Engineer: The target is a CoA-binding protein from the FCB group, and the binder is a nanobody. Residues are numbered sequentially along each chain.
Target sequence: MEIQQAITTFLSAPAFAVAGASKNRSKYGNKILRCYLQNGRTAFPINPGCSDVEGHKCYTSISALPEPIESLSIITSPDVTARVVEEAIKSCVRNIWMQPGATHAGAIQRAEDAGLNVISGGPCVLVVLGYQEEA
Starting nanobody, the first parent sequence: QVQLVESGGGLVQAGDSLRLSCAASGRTSSLYFMGWFRQAPGKERERVASIILDRGLTDYADSVKGRFTISRDNAKRTLYLQMNTLKPEDTAVYYCAAVSRRGKRYWGQGTQVTVSS

A model of the two together, with the target as the first chain:
Amino acid sequence: MEIQQAITTFLSAPAFAVAGASKNRSKYGNKILRCYLQNGRTAFPINPGCSDVEGHKCYTSISALPEPIESLSIITSPDVTARVVEEAIKSCVRNIWMQPGATHAGAIQRAEDAGLNVISGGPCVLVVLGYQEEA
Amino acid sequence: QVQLVESGGGLVQAGDSLRLSCAASGRTSSLYFMGWFRQAPGKERERVASIILDRGLTDYADSVKGRFTISRDNAKRTLYLQMNTLKPEDTAVYYCAAVSRRGKRYWGQGTQVTVSS
């Protein structure tokens, strides 16, 4: 699958989840959530350590989300990424976007073997959607 | 287009069983996910049980493990939720949900389950 087709497929979802969301506006987990929101996208932050991010309820896990979510952005440490991917495989997630620094080779293989669309290795959703820090 | 219709809700006593049904019609061959969600008064909707159709993978919320069983009759295009040992905290509107491979999401109208002590 071409990388552009993988990105188009990922972004076609009606809503998104952000694993590794953060209250800290300098971290990518915050910027990625705001990027979705700037672009009029519905996005659900996931972080077991937070109750809200940017005024949106923060969920503890994929399984806690209030609706099926097909596309998942991952901005976590590689060890956490591996655990998040195992949960995603059990859910309706079909598309995974691992940001730089969140990549885990074993998790990529696991997700691809389960038939998921995986974006990793360089592409950044902030670039693709044209994120603006001061919006 | 896919339409989902739930049935089988009702008023029962704690410890009773109920079986919910979700009849799917239309272009159901494109579905890859089906599941049951519930929403109690004053609470957010939560996932109860789900099945990934092309992988045969089921999953359950911790609160219902061992008591609820999700199953599907492919010939009838019907999803079931067998709910055993019901508790008052299971009281909610139960919704059937489905997702197609193209990312279309479908919800039923819901069926009320009320468990009295």
Every gain, loss or null effect discussed here is a computed estimate, as are the structures; none has been measured.

Engineer: The first variant carries Ile52Ser and Arg55Ile, both in CDR2. What do the old residues do, and what happens?

Analyst: In the parent sequence, binder Ile52 packs against target Ser91 and Cys92. Binder Arg55 uses its side chain to hydrogen-bond to the backbone of target Ile89, although it also sits near target Arg94, which has the same charge. The pair of substitutions is predicted to be highly damaging, so the parent sequence stays. The model finds no reliable placement for the variant, so its new contacts can't be read. One plausible reason is that Ile55 has no polar group with which to replace the arginine's hydrogen bond.

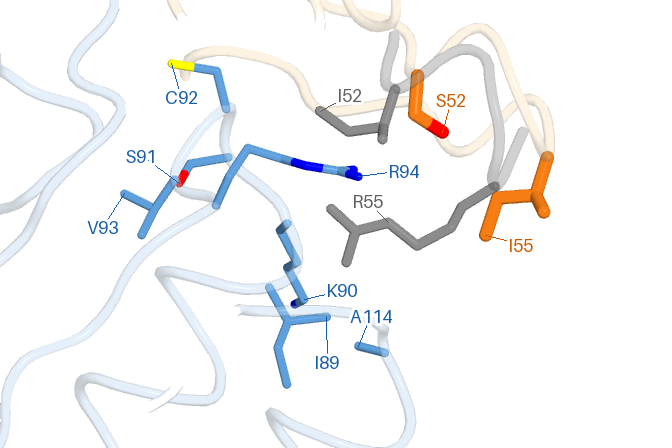
Close-up of Ile52Ser and Arg55Ile laid onto the parent's pose, with old side chains gray, new ones orange and target residues, including Ile89, Ser91, Cys92 and Arg94, blue. The close-ups each come from a single predicted structure, whose polar contacts are dashed; only those that persist from model to model count as bonds in the text.

Engineer: Next, against the same parent, come Phe33Trp in CDR1 with Ile52Asp and Arg55Leu in CDR2. What does Phe33 touch?

Analyst: Phe33 lies against target Pro68 and Cys92. Ile52 and Arg55 have the roles just described: packing on Ser91 and Cys92, and hydrogen bonding to the Ile89 backbone. The calculation disfavors this combination, by a plain margin, and the parent sequence is kept. Again there is no dependable pose from which to list new contacts. Asp52 may contribute by putting a charge where a nonpolar side chain had been packing, but the three changes can't be separated.

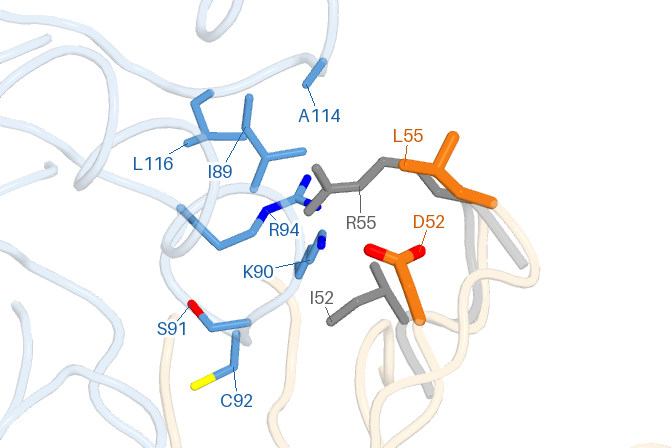
Close-up of Ile52Asp and Arg55Leu laid onto the parent's pose, with target Ile89, Lys90, Ser91, Cys92 and Arg94 among the residues drawn.

Engineer: The following variant pairs Phe33Val with Arg105Trp in CDR3. What is at stake at position 105?

Analyst: Quite a lot. Arg105 packs on target Pro14, forms a salt bridge with target Glu67 and hydrogen-bonds through its side chain to the backbone of Pro68. Phe33 still covers Pro68 and Cys92. With both replaced, predicted binding is much weaker, and the parent sequence carries on unchanged. The model can't place this variant with confidence. Val33 is smaller than phenylalanine and probably offers less surface to Pro68 and Cys92; how much Trp105 adds to the loss is unknown.

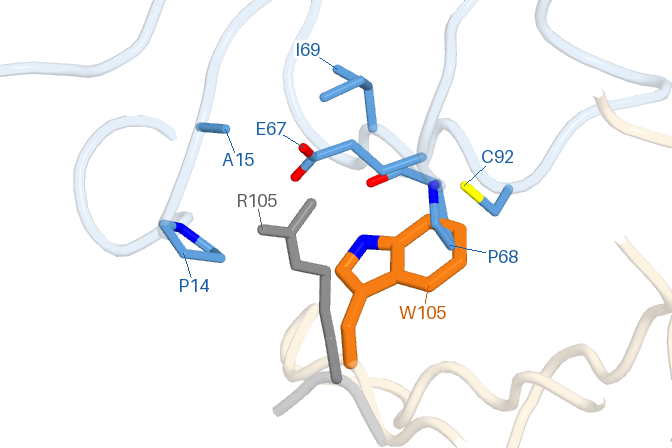
Close-up of Arg105Trp laid onto the parent's pose, with target Pro14, Glu67, Pro68 and Cys92 among the residues drawn.

Engineer: Now three CDR2 substitutions together: Ser50His, Arg55Leu and Leu57Ile.

Analyst: Ser50 makes only marginal contact with target Lys90, whereas Leu57 packs on that lysine. Arg55 supplies the hydrogen bond to the Ile89 backbone. The modelled interaction gets plainly weaker, so this variant is dropped. No trustworthy arrangement emerges to show what His50, Leu55 or Ile57 would touch. Leu55, like isoleucine there, can't make the arginine's side-chain hydrogen bond, which is a likely but unproven part of the problem.

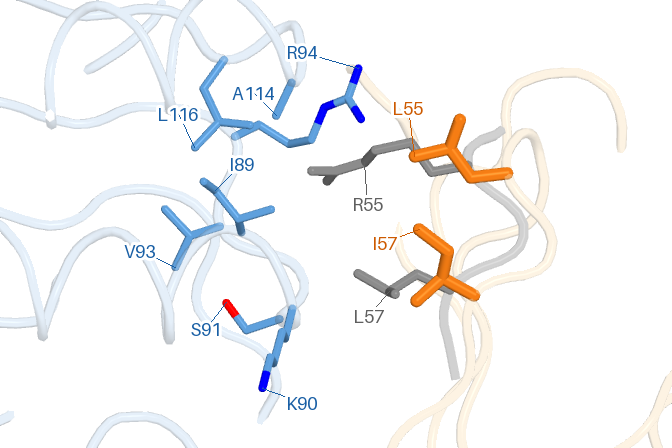
Close-up of Arg55Leu and Leu57Ile laid onto the parent's pose, with target Ile89, Lys90, Ser91 and Arg94 among the residues drawn.

Engineer: What about Tyr32Phe in CDR1, with Ile52Pro and Asp59Arg in CDR2?

Analyst: Tyr32 packs on target Cys92 and Arg94, and its side chain hydrogen-bonds to the Cys92 backbone. Ile52 packs on Ser91 and Cys92, while Asp59 just grazes Lys90. This set is predicted to be severely damaging, and the parent sequence remains in place. The variant's binding mode is too uncertain to describe. Arg59 would bring a positive charge toward positively charged Lys90, so repulsion may be involved. The result doesn't tell us whether Phe32 is harmful by itself.

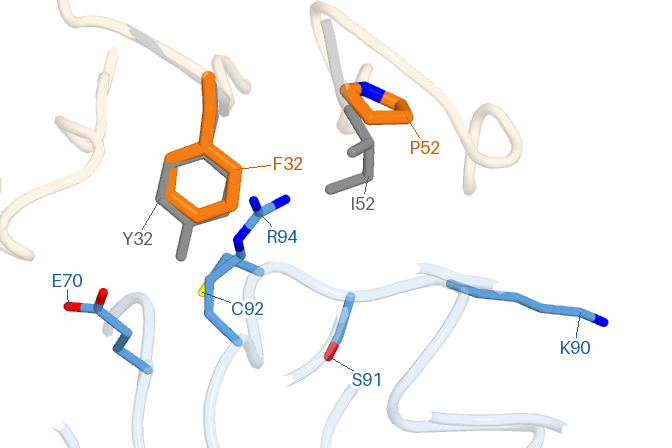
Close-up of Tyr32Phe and Ile52Pro laid onto the parent's pose, with target Glu70, Lys90, Ser91, Cys92 and Arg94 drawn.

Engineer: Position 32 changes again in the next one: Tyr32Leu, with Leu57Ile and Arg102Ser. Does Arg102 contact the target?

Analyst: Not steadily. Tyr32 has the packing and hydrogen bond at Cys92, along with packing on Arg94, and Leu57 rests on Lys90. The calculation strongly disfavors the trio, so nothing is carried forward. The predicted complex is too poorly defined to give new contacts. Leu32 lacks both the aromatic ring and the hydroxyl of tyrosine, which may weaken the hold on Cys92 and Arg94.

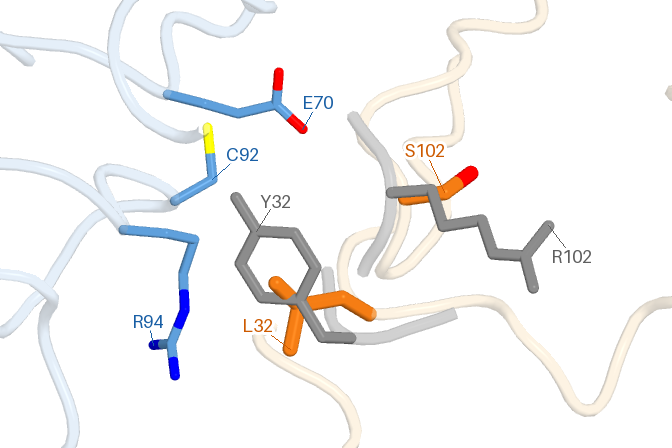
Close-up of Tyr32Leu and Arg102Ser, with target Glu70, Cys92 and Arg94 drawn.

Engineer: Then Arg55Trp is combined with two CDR3 substitutions, Ala97Ser and Gly103Glu.

Analyst: Arg55 is the residue bonded to the Ile89 backbone. The other two are peripheral: Ala97 lightly touches target Pro68, and Gly103 has slight contact with Pro14 and Glu70. Predicted binding is far weaker, and the parent sequence is retained. The model doesn't commit to a position for the variant. Glu103 would place a negative charge near target Glu70, also negative, which is a reasonable suspect. Trp55 could equally be responsible.

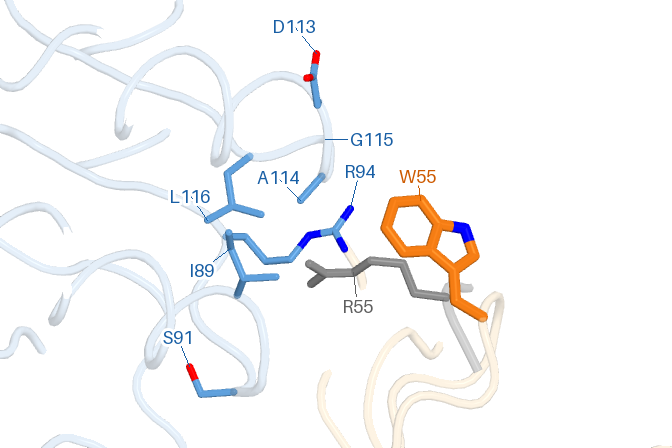
Close-up of Arg55Trp laid onto the parent's pose, with target Ile89, Ser91, Arg94 and Ala114 among the residues drawn.

Engineer: Asp54His and Ala97Phe come next. Asp54 has an opposite charge nearby, doesn't it?

Analyst: Yes, it forms a salt bridge with target Arg94, while Ala97 only skims Pro68. The pair is predicted to be tolerated, with essentially no change overall, and since it brings no gain the parent sequence stays. The nanobody now sits differently on the target, however. His54 has no lasting target contact, and Phe97 makes only slight contact with Glu67. The contacts don't explain why the two poses come out level, and the result doesn't show that histidine can replace aspartate in the original arrangement.

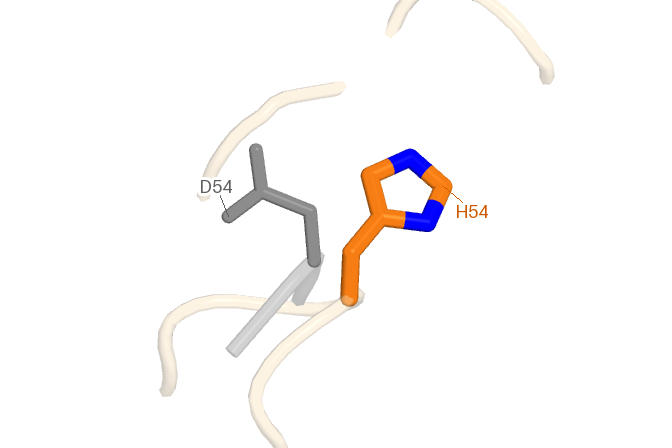
Close-up of Asp54His with the old binder laid onto the new pose; no target residue is close enough to be drawn.

Engineer: Back to CDR2 with Arg55Tyr and Leu57Val. Tyrosine is at least polar.

Analyst: It is, but it lacks arginine's charge and length. The parent residues are the arginine bonded to the Ile89 backbone and the leucine packed on Lys90. The double substitution is predicted to be heavily damaging, and the parent sequence is unchanged. No credible pose is available to show where Tyr55 or Val57 would go. Tyr55 may not be able to reproduce the arginine's hydrogen bond, though Val57 changes at the same time.

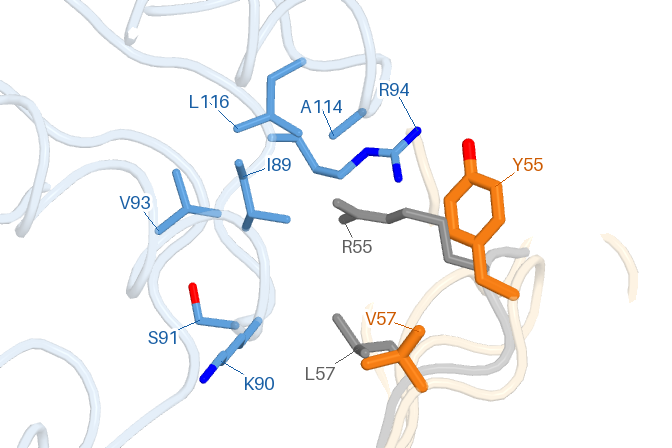
Close-up of Arg55Tyr and Leu57Val laid onto the parent's pose, with target Ile89, Lys90, Ser91 and Arg94 among the residues drawn.

Engineer: Arg55Tyr appears once more, now with Tyr32Met and Ile52Leu.

Analyst: So three contact residues change: Tyr32 on Cys92 and Arg94, Ile52 on Ser91 and Cys92, and Arg55 at the Ile89 backbone. The modelled interaction becomes much weaker, and the parent sequence survives again. New contacts can't be assigned for want of a reliable model. Every replacement of Arg55 so far has come with a loss, which suggests that its charged, hydrogen-bonding side chain matters, but it has never been changed alone. Ile52Leu can't be judged from this set.

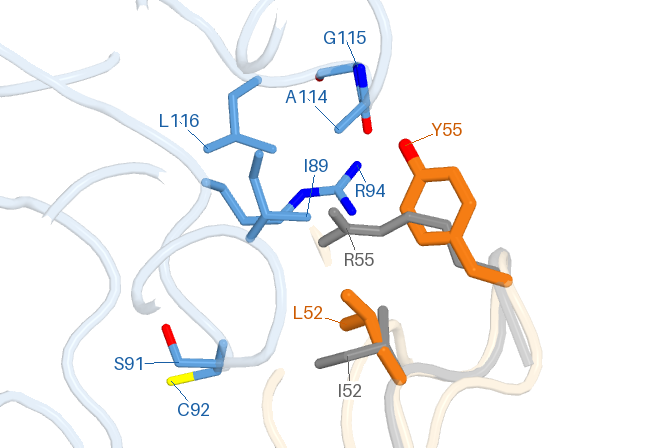
Close-up of Ile52Leu and Arg55Tyr laid onto the parent's pose, with target Ile89, Ser91, Cys92 and Arg94 among the residues drawn.

Engineer: Ile52Leu returns in the next variant, with Leu57Val and Arg105His. That puts the Glu67 salt bridge at risk.

Analyst: It does, along with Arg105's packing on Pro14 and its bond to the Pro68 backbone. Ile52 starts on Ser91 and Cys92, and Leu57 on Lys90. Even so, the calculation favors this combination by a large margin, and it becomes the parent sequence. Leu52 now packs on Lys90, as does Val57. His105 packs on Pro68 and Glu70 and hydrogen-bonds to Glu70. Elsewhere, binder Glu44 shifts its packing from Lys57 to Pro66, and the backbone of Arg101 hydrogen-bonds to Arg94, while the Asp54–Arg94 salt bridge disappears. The polar histidine probably suits acidic Glu70, but the gain belongs to the set.

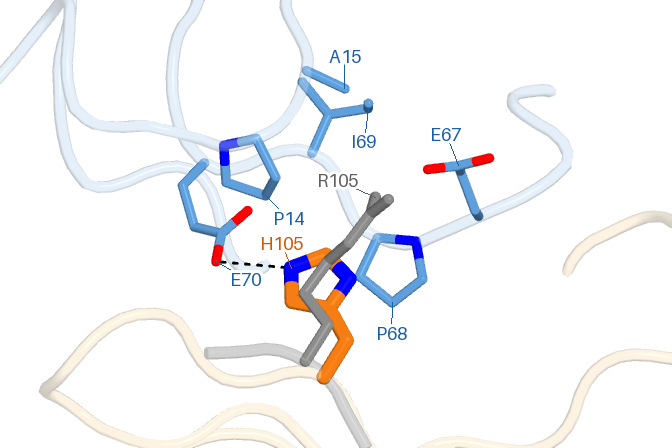
Close-up of Arg105His, with target Pro14, Glu67, Pro68 and Glu70 among the residues drawn.

Engineer: From that new parent, two CDR3 residues become tyrosine: Val99Tyr and Gly103Tyr.

Analyst: Val99 packs on target Pro68 and Glu70, and Gly103 lies at the edge of Pro14 and Glu70. Changing both is predicted to be very damaging, so the parent sequence holds. The variant has no well-defined position on the target. Two bulky aromatic rings in place of small residues may crowd this surface, although neither tyrosine is tested separately.

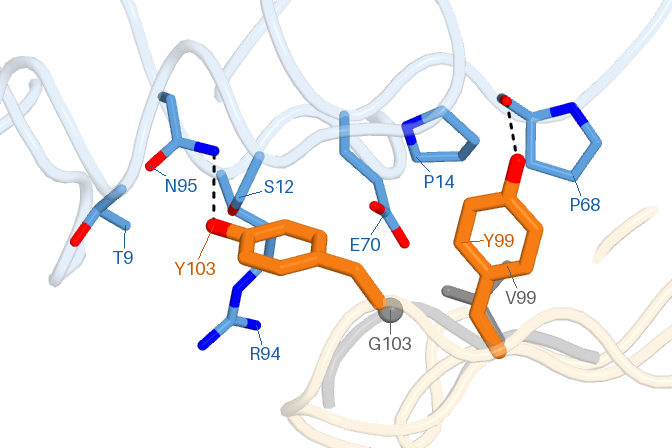
Close-up of Val99Tyr and Gly103Tyr, with target Ser12, Pro14, Pro68 and Glu70 among the residues drawn.

Engineer: Next are Tyr32Phe, Asp59Glu and Gly103Met. The first removes a hydroxyl that had a job.

Analyst: That hydroxyl belongs to the side chain bonded to the Cys92 backbone; Tyr32 also packs on Cys92 and Arg94. Asp59 now packs on Lys90, and Gly103 barely meets Pro14 and Glu70. Predicted binding is stronger, a plain gain, and all three substitutions are carried forward. Phe32 keeps the packing without the hydrogen bond, and Glu59 still packs on Lys90. Met103 reaches Ser12, Ala13 and Glu70. The Arg101 backbone bond to Arg94 is lost. Met103's added nonpolar surface, where glycine had no side chain, is a likely contributor.

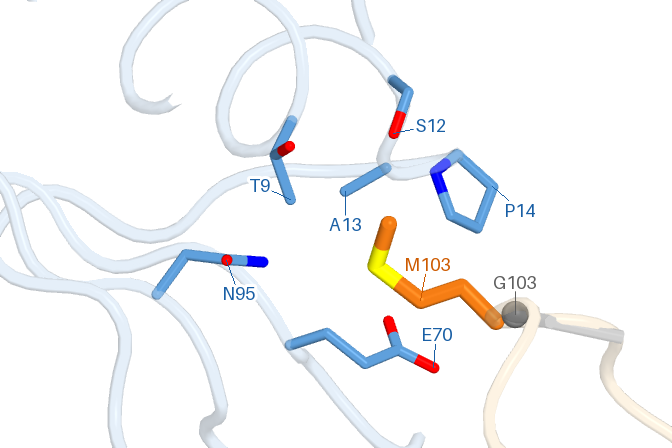
Close-up of Gly103Met, with target Ser12, Ala13, Pro14 and Glu70 among the residues drawn.

Engineer: Now Phe32Leu, Phe33Leu and Leu52Val, tested against the updated parent.

Analyst: Phe32 packs on Cys92 and Arg94, Phe33 on Pro68 and Cys92, and Leu52 on Lys90. The three changes together are predicted to be strongly damaging, and none is kept. No firm contacts can be given for the replacements. The loss of two aromatic rings around Cys92 is a plausible cause, with the shorter Val52 as a possible accomplice.

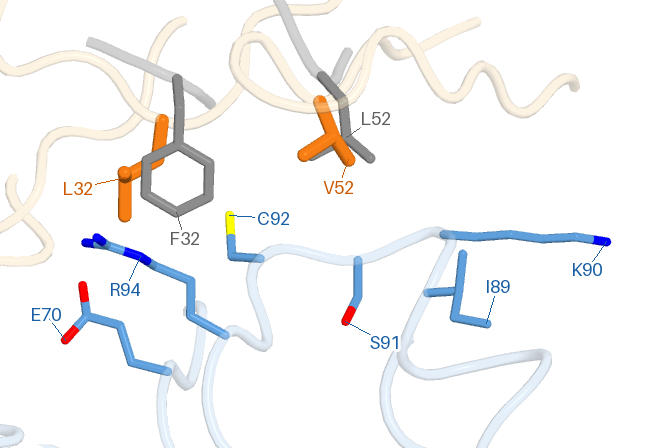
Close-up of Phe32Leu and Leu52Val, with target Lys90, Ser91, Cys92 and Arg94 among the residues drawn.

Engineer: A related set follows: Phe32Met, Phe33Leu and Leu52Pro. Could a flexible methionine cover for phenylalanine?

Analyst: The same contacts are at stake: Cys92 and Arg94 for Phe32, Pro68 and Cys92 for Phe33, Lys90 for Leu52. This set, too, is disfavored by a wide margin, and the parent sequence stands. The model offers no settled interface for it. Met32 and Leu33 are nonpolar but not aromatic, so greasiness alone may not be enough here. Pro52 could also be to blame.

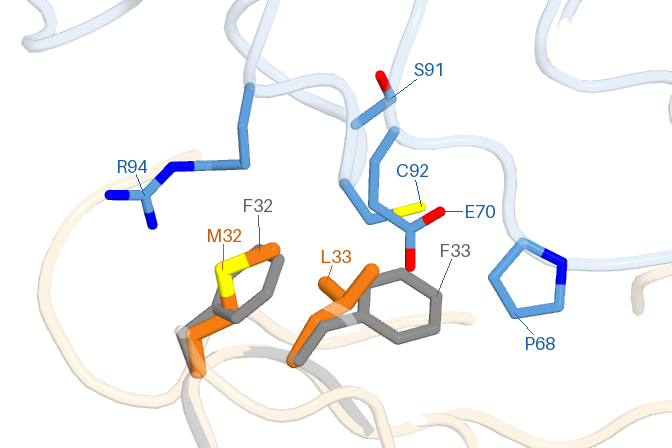
Close-up of Phe32Met and Phe33Leu laid onto the parent's pose, with target Pro68, Ser91, Cys92 and Arg94 among the residues drawn.

Engineer: Then Leu53Phe and Val57Leu. The second restores the starting residue.

Analyst: Val57 packs on Lys90, while Leu53 has no steady target contact. The pair is predicted to be advantageous, a plain improvement, and it becomes the parent sequence. Leu57 packs on Lys90, but Phe53 still has no steady contact, so its role is unexplained. Around them, Leu52 adds packing on Cys92, Asp54 regains its salt bridge with Arg94, and Arg55 adds a side-chain hydrogen bond to the Ala114 backbone. Arg47's packing on Ser63 and Glu59's on Lys90 are lost. The restored pairing of opposite charges may help.

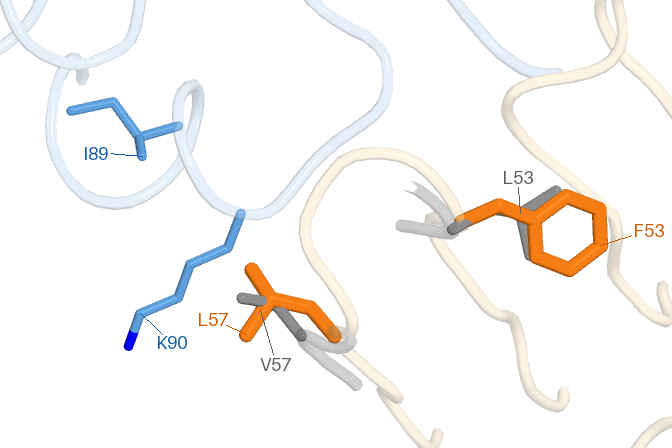
Close-up of Leu53Phe and Val57Leu, with target Ile89 and Lys90 drawn.

Engineer: Which sequence is the overall best?

Analyst: This last parent sequence is. It is predicted to bind far more strongly than the starting nanobody, with a confidently modelled interface.
Final nanobody: QVQLVESGGGLVQAGDSLRLSCAASGRTSSLFFMGWFRQAPGKERERVASILFDRGLTEYADSVKGRFTISRDNAKRTLYLQMNTLKPEDTAVYYCAAVSRRMKHYWGQGTQVTVSS

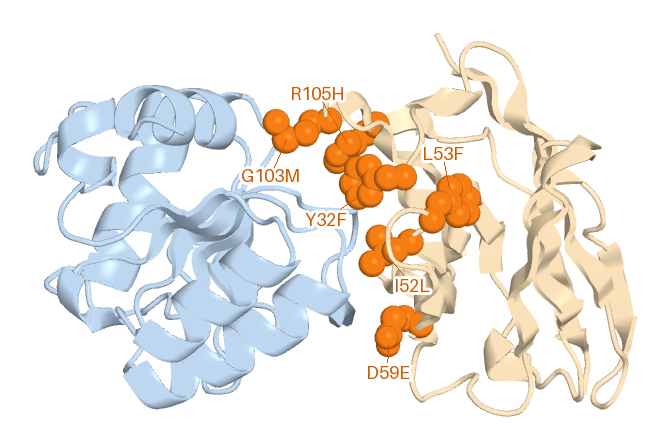
The whole final complex, with the target pale blue, the binder pale orange and the side chains that differ from the start shown as orange spheres.

Engineer: What does this target want from a binder?

Analyst: The predictions favor aromatic side chains at 32 and 33, facing Cys92, Arg94 and Pro68. Phenylalanine suits both; at 32 the tyrosine hydroxyl appears dispensable, and at 33 even tryptophan came with a loss. Position 52 favors leucine, over Lys90, Ser91 and Cys92, though leucine also appeared in one failed set. Leucine or valine can serve at 57, with leucine in the best design.

Keep Arg55 for the backbones of Ile89 and Ala114, and Asp54 to pair with Arg94. Near Lys90, position 59 favors an acid over arginine. In CDR3, His105 suits Glu70 and Pro68, Met103 suits Ser12, Ala13 and Glu70, and small Val99 fits against Pro68 and Glu70. Avoid an acid at 103, or tyrosines at 99 and 103 together. The framework adds Glu44 to Lys57 and Tyr59, Arg45 to the Pro66 backbone, and Phe37 and Trp107 against Glu67 and Pro68; none of these was varied. Because the substitutions came in groups, these are preferences to test one at a time.